The site on this deazaflavin-dependent nitroreductase from Actinomycetota posed a problem of mixed chemistry. Aromatic and aliphatic side chains lay beside loops rich in glycine and alanine, which offer backbone groups for hydrogen bonding but little bulk to grip. A binder had to cover the nonpolar surface without burying polar atoms unpaired. A series of variants of a 67-residue helical minibinder was ranked against this site. All structures and outcomes were computed rather than measured, with each mutation's effect inferred from the predicted interface.

Target sequence: MTRGIPDAETIKAFNSNIVDEFRANGGKVGGPFAGSDLLLLTTTGAKSGRPRLAPLVYLRIDGKMFIVGSFAGADVDPAWVHNLRSDARAHVEVGTDAFDVTARELPPAERDELFPKVAAAAAGFGDYQARTSRVIPLFELQRA

Starting binder: VEEIERRIRRAFRRFMRALRQIERMYETGDKDRNLWASLAHQYFDLLDMLEMLFEQLEEAEAEAAAQ

Predicted complex (target, then binder):
């Protein structure tokens, strides 16, 4: 291993392949991810003002859709959290549906009440929260 | 530049580890759904992080070249 860094084209290919497969197969990505609940989230870049698309795993809890700003346990928020705080309007592709949403960040009391259900749905979220001083934000996607 | 590259190496190592682990679970029929869900979240989070870091690297390299 010379530097241990992939080239940027390799990473872009991982992302674009997921997006292409998602769109071609009714919102499904196969193989290891066949059982994963995926959506494509388009936010308005907080700095650029341009559309920013990201594939995300979402959770359905009590009939509502949530996305989790865990960012693999990092001490910083992902870009889409910053984007949604700047402009809560977003576009979602899920399954064969595409629609606009308002992404509501859960207030602290509501977030803390829901987080045990998040941790029960996917192991490791509790560990992420325990290992970072950042309060991992939860966003509810409300169909516009 | 060097700091961004270090972050990319770490994130990529974690990304590939998550991918290998979820692929192994898929191949062996391991049905630990909570672990599977956790690894899928981690995979997509790390992919998002790598995209961000490469954008930062490109910006840093462009600034250095614009001297």
């Amino acid at each position: 291993m010379t530097r241990g860094i992939p080239d940027a084209e390799t990473i872009k290919a991982f992302n674009s392949n997921i997006v292409d497969e998602f769109r071609a197969n009714g919102g499904k990505v196969g193989g290891p991810f066949a059982g994963s609940d995926l959506l494509l989230l388009t936010t308005t870049g907080a700095k650029s003002g341009r559309p920013r698309l990201a594939p995300l795993v979402y959770l359905r809890i009590d009939g509502k859709m949530f996305i989790v700003g865990s960012f693999a346990g990092a001490d910083v928020d992902p870009a889409w959290v910053h984007n949604l705080r700047s402009d809560a309007r977003a576009h979602v592709e899920v399954g064969t549906d595409a629609f606009d949403v308002t992404a509501r960040e859960l207030p602290p009391a509501e977030r803390d009440e829901l987080f045990p259900k998040v941790a029960a749905a996917a192991a490791g979220f509790g560990d992420y929260q325990a290992r970072t001083s950042r309060v991992i934000p939860l966003f509810e996607l409300q169909r516009a | 530049v060097e700091e961004i590259e270090r972050r990319i190496r770490r994130a990529f190592r974690r990304f590939m580890r998550a991918l290998r682990q979820i692929e192994r679970m898929y191949e062996t029929g391991d049905k630990d759904r909570n672990l599977w869900a956790s690894l899928a979240h981690q995979y997509f989070d790390l992919l998002d992080m790598l995209e961000m870091l490469f954008e930062q690297l490109e910006e840093a390299e462009a600034e250095a070249a614009a001297q």

In the starting model, the binder's first helix lay against the target's N-terminal region and the loop around target Pro32. Its second helix ran past target Ala123, Val57 and Phe71. Each step was compared with the baseline, the best design up to that point.

## Step 1: R9Q

R9Q left the modelled interface essentially unchanged. In the binder's first helix, Arg9 had rested against target Gly4 and Ile5, and glutamine kept only the Ile5 contact. Neither the positive charge nor the extra reach appeared necessary, and the baseline stood.

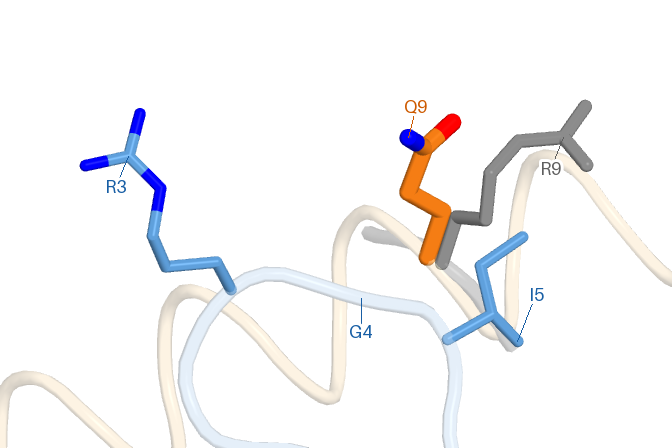
R9Q beside target Arg3, Gly4 and Ile5, with the old side chain in gray, the new one in orange and target residues in blue. Only one of the repeated predictions is pictured each time, with dashes for its possible hydrogen bonds; the text follows the consensus of the predictions, so the two can differ.

## Step 2: Q42E+D48L

With Q42E+D48L the modelled interface improved, and both second-helix mutations entered the baseline. Binder Glu42 hydrogen-bonded to target Tyr128, as glutamine had, while Leu48 took over the aspartate's contact with target Phe71. Leucine plausibly suited that aromatic ring better than a carboxylate, which is costly to strip of water. Neither mutation was tested alone, however, so the credit could not be divided.

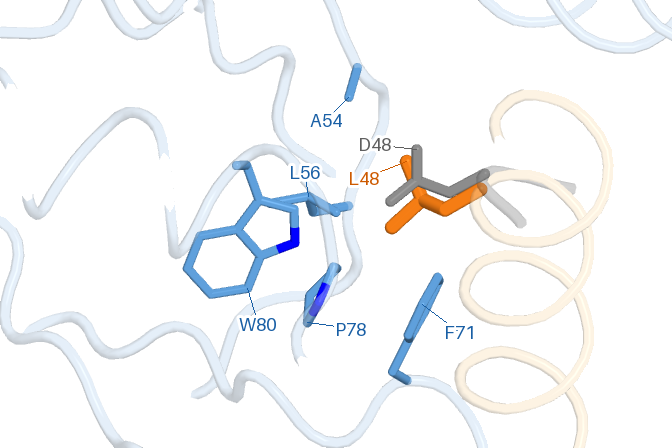
D48L with target Ala54, Leu56, Phe71, Pro78 and Trp80.

## Step 3: S38N+E42D

S38N+E42D was expected to hurt and was not kept. Binder Ser38 had hydrogen-bonded to the backbone of target Ala123 and Gly124, whereas asparagine reached only Gly124. The shorter Asp42 still bonded to target Tyr128, but binder Asn34 lost its contacts with target Ala120 and Ala122. The pair may have loosened the start of the second helix.

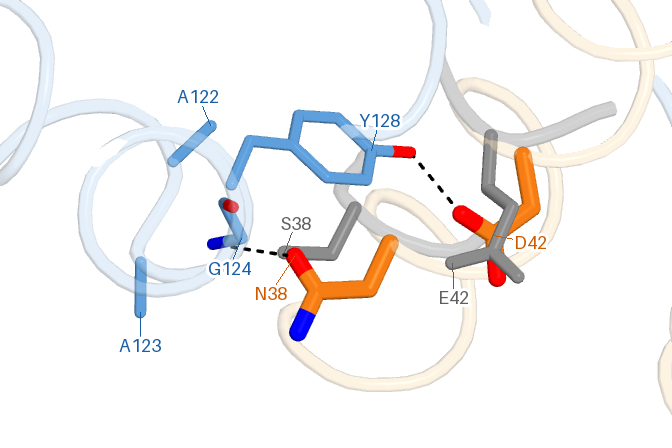
S38N+E42D with target Ala122, Ala123, Gly124 and Tyr128.

## Step 4: E42I+L47S

The modelled interface deteriorated sharply with E42I+L47S, and the baseline was retained. Binder Ile42 touched target Tyr128 but could not reproduce the glutamate's hydrogen bond. Binder Leu47 had covered target Phe14 and Asn15, while the small, polar serine only grazed Asn15. Either loss could have been responsible, and a new salt bridge from binder Arg33 to target Asp37 did not compensate.

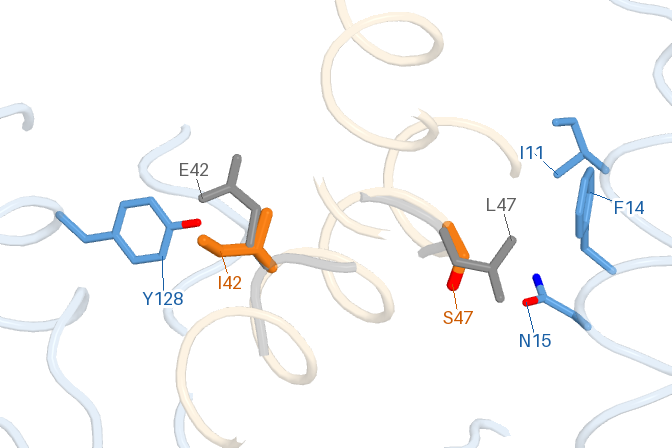
E42I+L47S with target Ile11, Phe14, Asn15 and Tyr128.

## Step 5: L48W

The L48W variant was expected to be a weaker binder, so leucine stayed. Tryptophan preserved the contact with target Phe71 and extended to target Ala54 and Ala79. Touching more of the target was therefore not enough, and the large, rigid indole may have fitted this space less comfortably than leucine.

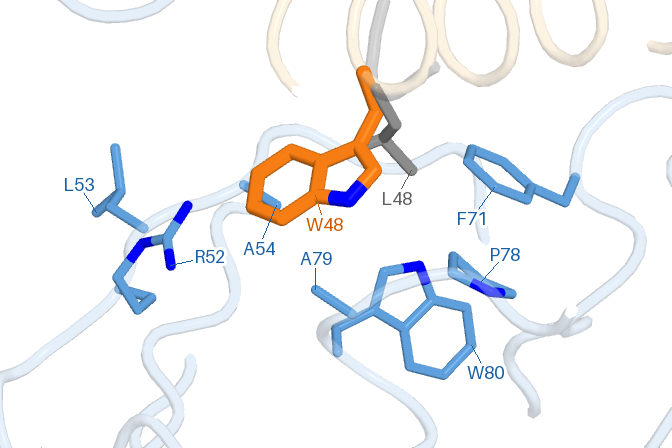
L48W with target Ala54, Phe71, Pro78, Ala79 and Trp80.

## Step 6: H41F

H41F made no appreciable difference to the prediction and was not adopted at this step. In the binder's second helix, His41 had sat against target Val57 and Phe125. Phenylalanine kept both and also reached target Leu59, Val68 and Ala122. Although the ring matched these nonpolar surroundings, filling them more fully brought no clear benefit by itself.

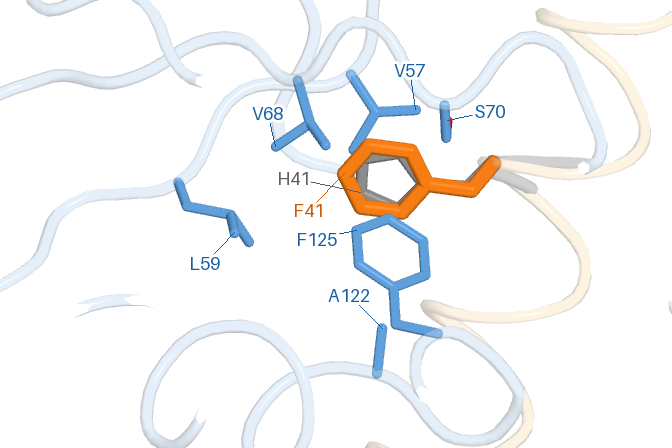
H41F with target Val57, Leu59, Val68, Ala122 and Phe125.

## Step 7: E61T

E61T was neutral in the model, leaving the baseline as it was. Binder position 61 lay toward the far end of the second helix, where neither glutamate nor threonine made lasting contact with the target.

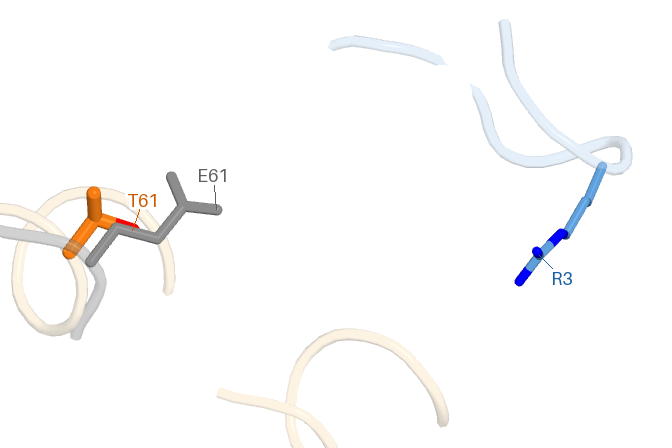
E61T, shown with target Arg3.

## Step 8: A37L

A37L was expected neither to help nor to hurt, and alanine remained. Both side chains only brushed target Ala121 and Ala122, so the added bulk apparently found little to cover. Hydrogen bonds appeared from binder Asn34 to the target Ala121 backbone and from binder His41 to target Ser70, without shifting the outcome.

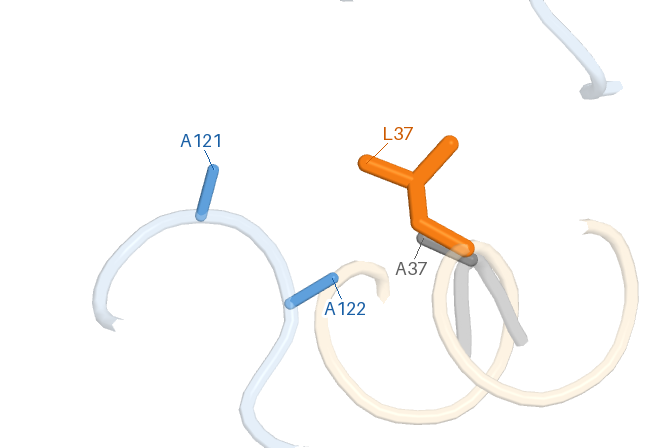
A37L beside target Ala121 and Ala122.

## Step 9: I22L+H41F

I22L+H41F was expected to give a stronger binder and became the baseline. In the binder's first helix, Leu22 met target Pro32 and Phe33 just as isoleucine had. Binder Phe41 again added target Leu59, Val68 and Ala122 to the histidine's partners. Since H41F alone had been neutral, the gain seemed to require Leu22, either by itself or in combination. The contacts at position 22 did not reveal why.

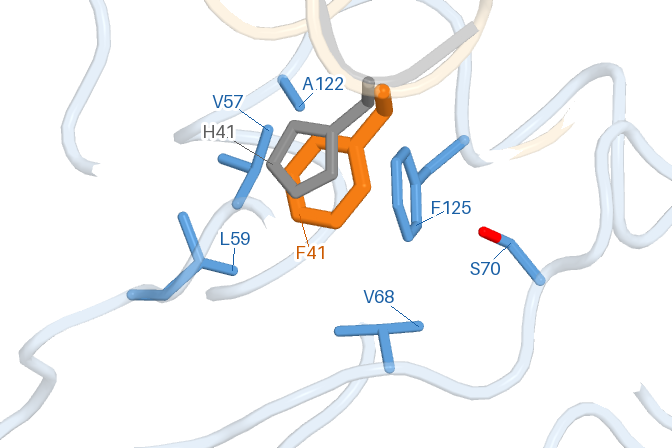
H41F among target Val57, Leu59, Val68, Ala122 and Phe125.

## Step 10: A40L

A40L improved the modelled interface and was carried forward. Binder Ala40, in the second helix, had scarcely reached target Ser36 and Val57, whereas leucine settled against target Phe33 and Ser36. Binder Trp36 also gained contact with target Ser36, although binder Leu22 lost target Phe33. The benefit belonged to this single mutation, probably because the longer nonpolar side chain filled a gap beside the target loop.

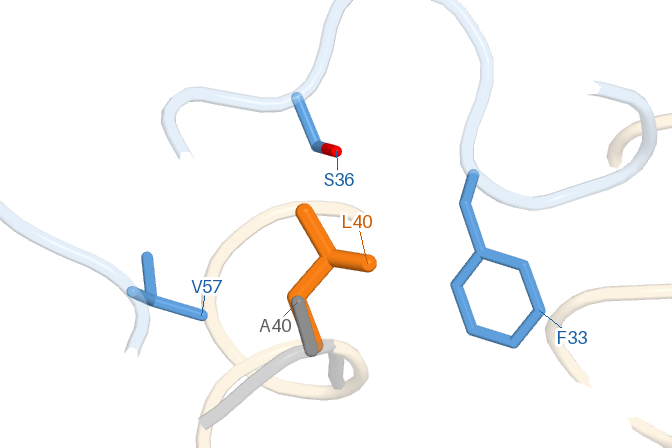
A40L with target Phe33, Ser36 and Val57.

## Step 11: R9Y+Y26V

The modelled interface held level with R9Y+Y26V, and neither mutation was kept. Binder Arg9 had hydrogen-bonded to the backbone of target Arg3 in this baseline, but tyrosine only skimmed target Gly4 and Ile5. Binder Val26 retained target Pro32 and gave up Gly31. These first-helix contacts appeared to contribute little.

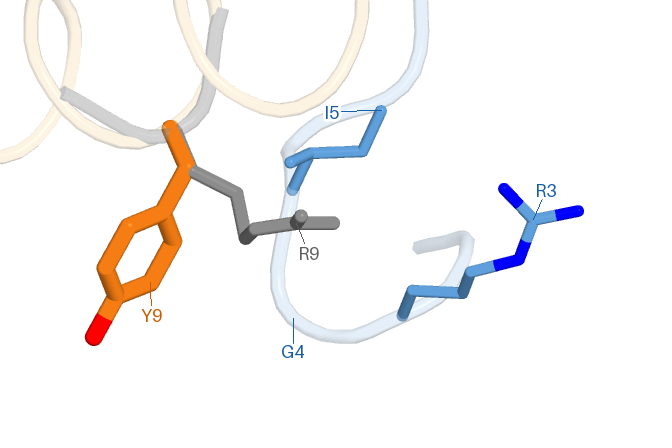
R9Y beside target Arg3, Gly4 and Ile5.

## Step 12: L19D+F41P

L19D+F41P had little predicted effect, and the baseline stood. Binder position 19 was only marginally in touch with the target as either leucine or aspartate. Binder Pro41 kept target Phe125 but lost Val57, Leu59 and Ala122. Proline also tends to disturb helices, and the contacts did not explain why it was tolerated.

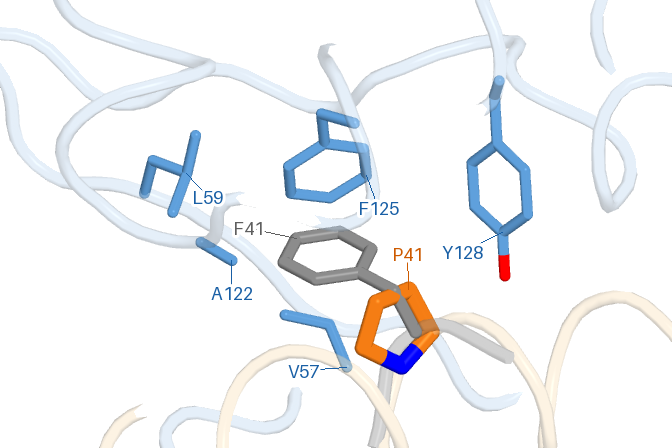
F41P with target Val57, Leu59, Ala122 and Phe125.

## Step 13: F41D+F54Y

The F41D+F54Y variant was expected to bind about as well as the baseline and did not replace it. Binder Asp41 still touched target Phe125, trading the other nonpolar contacts for a hydrogen bond to target Ser70. Binder Tyr54 kept the phenylalanine's place against target Pro6, Asp7, Ala8 and Ile11, adding Ile5 and a hydrogen bond to the Pro6 backbone. The mutations may have been individually neutral or may have offset each other.

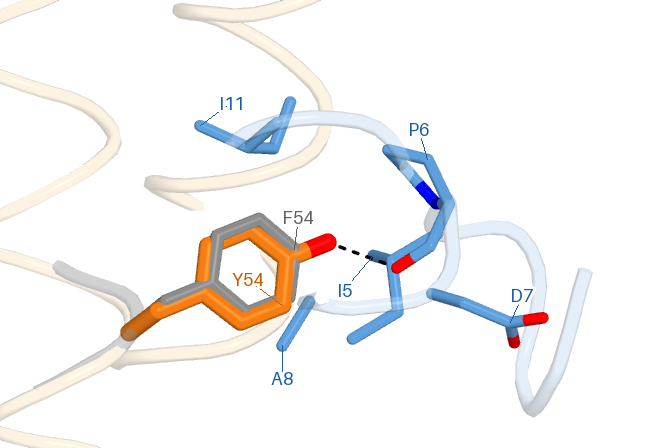
F54Y with target Ile5, Pro6, Asp7, Ala8 and Ile11.

## Step 14: R9S+F44W

R9S+F44W caused the modelled interface to deteriorate and was set aside. Binder Ser9 lost the hydrogen bond to target Arg3 and made only slight contact with Ile5. Binder Phe44 had nestled among target Ile18, Phe33, Leu38, Pro55 and Val57, and tryptophan kept all but Phe33. Because other replacements of Arg9 had been tolerated, a poor fit of the larger ring was the likelier cause, though it was not isolated.

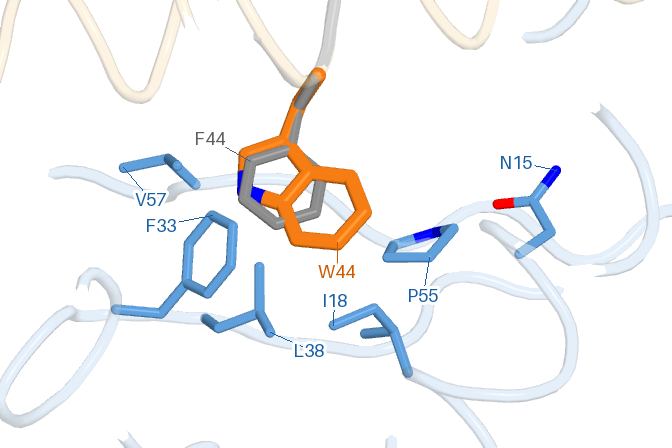
F44W with target Ile18, Phe33, Leu38, Pro55 and Val57.

## Step 15: F41M

F41M left the prediction much as it was, and phenylalanine stayed. Methionine held target Val57 and Phe125 while giving up Leu59 and Ala122. This single mutation supported the inference that the ring's wider reach at binder position 41 was dispensable.

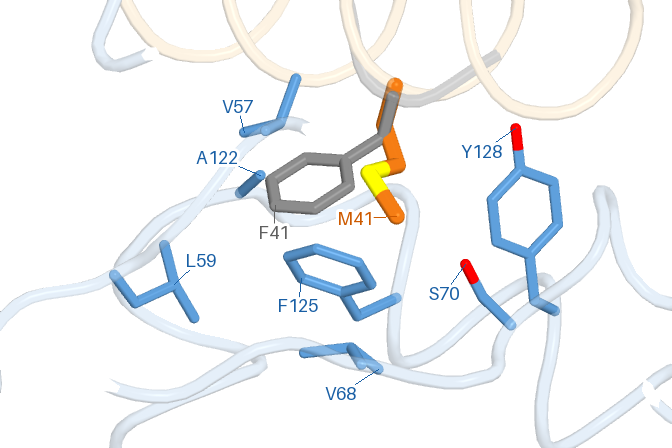
F41M with target Val57, Leu59, Ala122 and Phe125.

## Step 16: F12M+F44L

F12M+F44L was expected to yield a weaker binder and was not retained. Binder Met12 preserved the phenylalanine's contacts with target Pro6 and Ile11. Binder Leu44, by contrast, touched only target Pro55 and Leu56, losing Ile18, Phe33, Leu38 and Val57. Together with step 14, this suggested that phenylalanine suited the pocket in size and shape, although a second mutation was present each time.

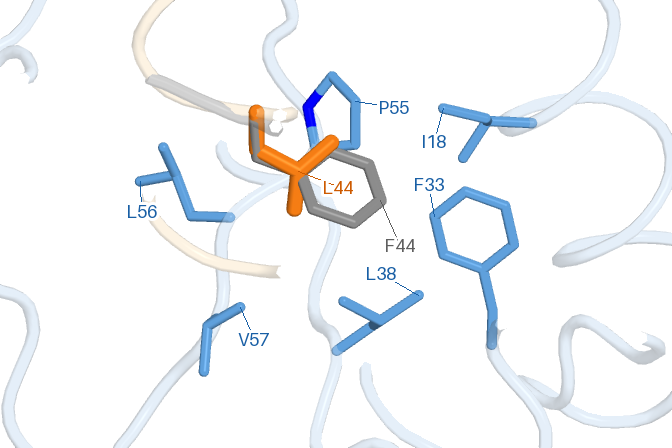
F44L with target Ile18, Phe33, Leu38, Pro55, Leu56 and Val57.

## Step 17: E5K+M49I

With E5K+M49I the modelled interface neither improved nor deteriorated, so the baseline remained. Binder residue 5 only grazed target Ile5, whichever charge it carried. Binder Ile49 lay against target Phe71 as methionine had, suggesting that either nonpolar side chain could serve there.

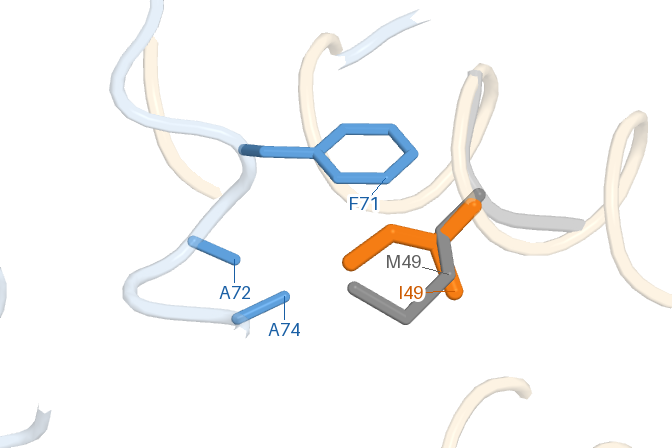
M49I with target Phe71, Ala72 and Ala74.

## Step 18: Y26A+A37L

Y26A+A37L came out even with the baseline in the model and was not carried forward. Removing the ring of binder Tyr26 reduced its contacts with target Gly31 and Pro32 to a light touch on Pro32. Binder Leu37 reached target Ala121 as well as Ala122. In line with steps 8 and 11, neither position seemed sensitive to side-chain size.

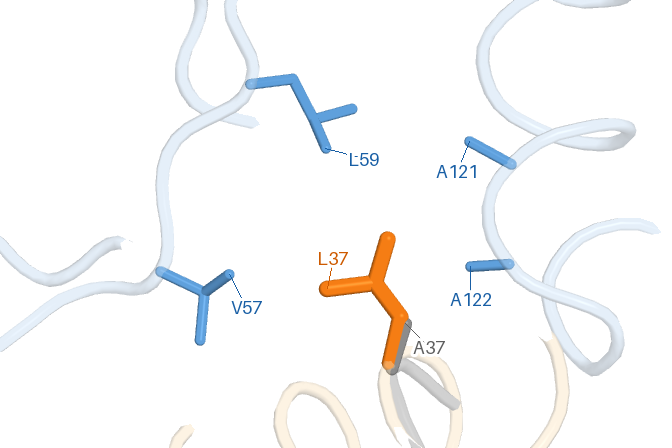
A37L with target Val57, Leu59, Ala121 and Ala122.

## Step 19: R9K+Y26N

R9K+Y26N produced no clear change in expected binding, and the baseline was kept. Binder Lys9 preserved the charge but lost the hydrogen bond to target Arg3 and most of the neighbouring packing. Binder Asn26 still met target Pro32, though no longer Gly31. Both positions again appeared permissive.

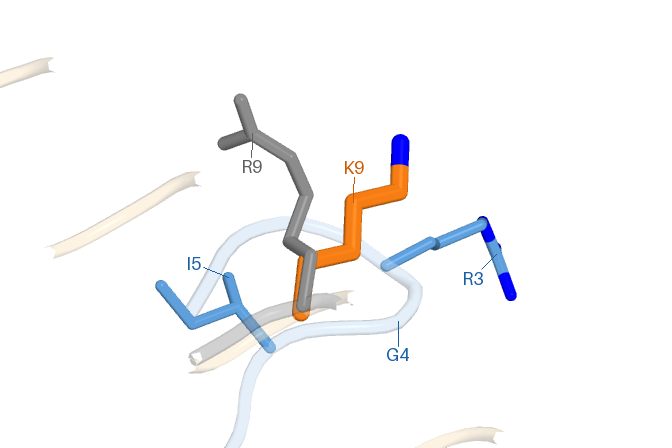
R9K beside target Arg3, Gly4 and Ile5.

## The final design and the target's preferences

The best design was the baseline established in step 10, carrying I22L+A40L+H41F+Q42E+D48L. It was expected to be a far stronger binder than the starting design, and its interface was predicted with confidence.

Final binder: VEEIERRIRRAFRRFMRALRQLERMYETGDKDRNLWASLLFEYFDLLLMLEMLFEQLEEAEAEAAAQ

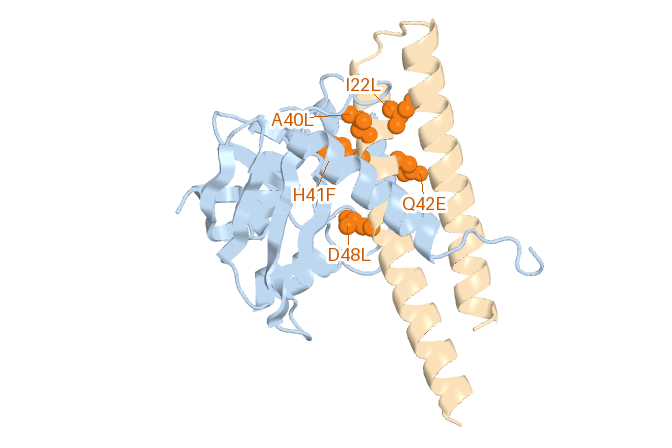
The whole final complex, with the target in pale blue, the binder in pale orange and the side chains that differ from the start as orange spheres.

The predictions favored a closely fitted nonpolar face on the binder's second helix. Single mutations supported leucine over alanine at position 40, against target Phe33 and Ser36, and leucine over tryptophan at position 48, against target Phe71. Paired mutations pointed less directly to binder Phe44 in the pocket lined by target Ile18, Phe33, Leu38, Pro55 and Val57, and to binder Leu47 over target Phe14 and Asn15. Binder Leu22 belonged to a favorable pair, although it had no firm target contact in the final model.

Among polar groups, the favored designs combined binder Ser38, bonded to the backbone of target Ala123 and Gly124, with binder Glu42, bonded to target Tyr128. Binder Asp45 engaged the target loop from Ser70 to Ala72, and binder Glu51 and Glu55 paired with target Asn15 and Arg52, respectively, but these were never varied. Binder positions 9, 26, 37 and 41 accepted quite different side chains despite touching the target.

The changes to avoid, on this computed evidence, were tryptophan at 48 and, with the caution that each came in a pair, tryptophan or leucine at 44, aspartate at 48, S38N+E42D and especially E42I+L47S. Overall, the predictions favored leucines at binder positions 40, 47 and 48 around a phenylalanine at 44, with serine at 38 and glutamate at 42 supplying hydrogen bonds alongside.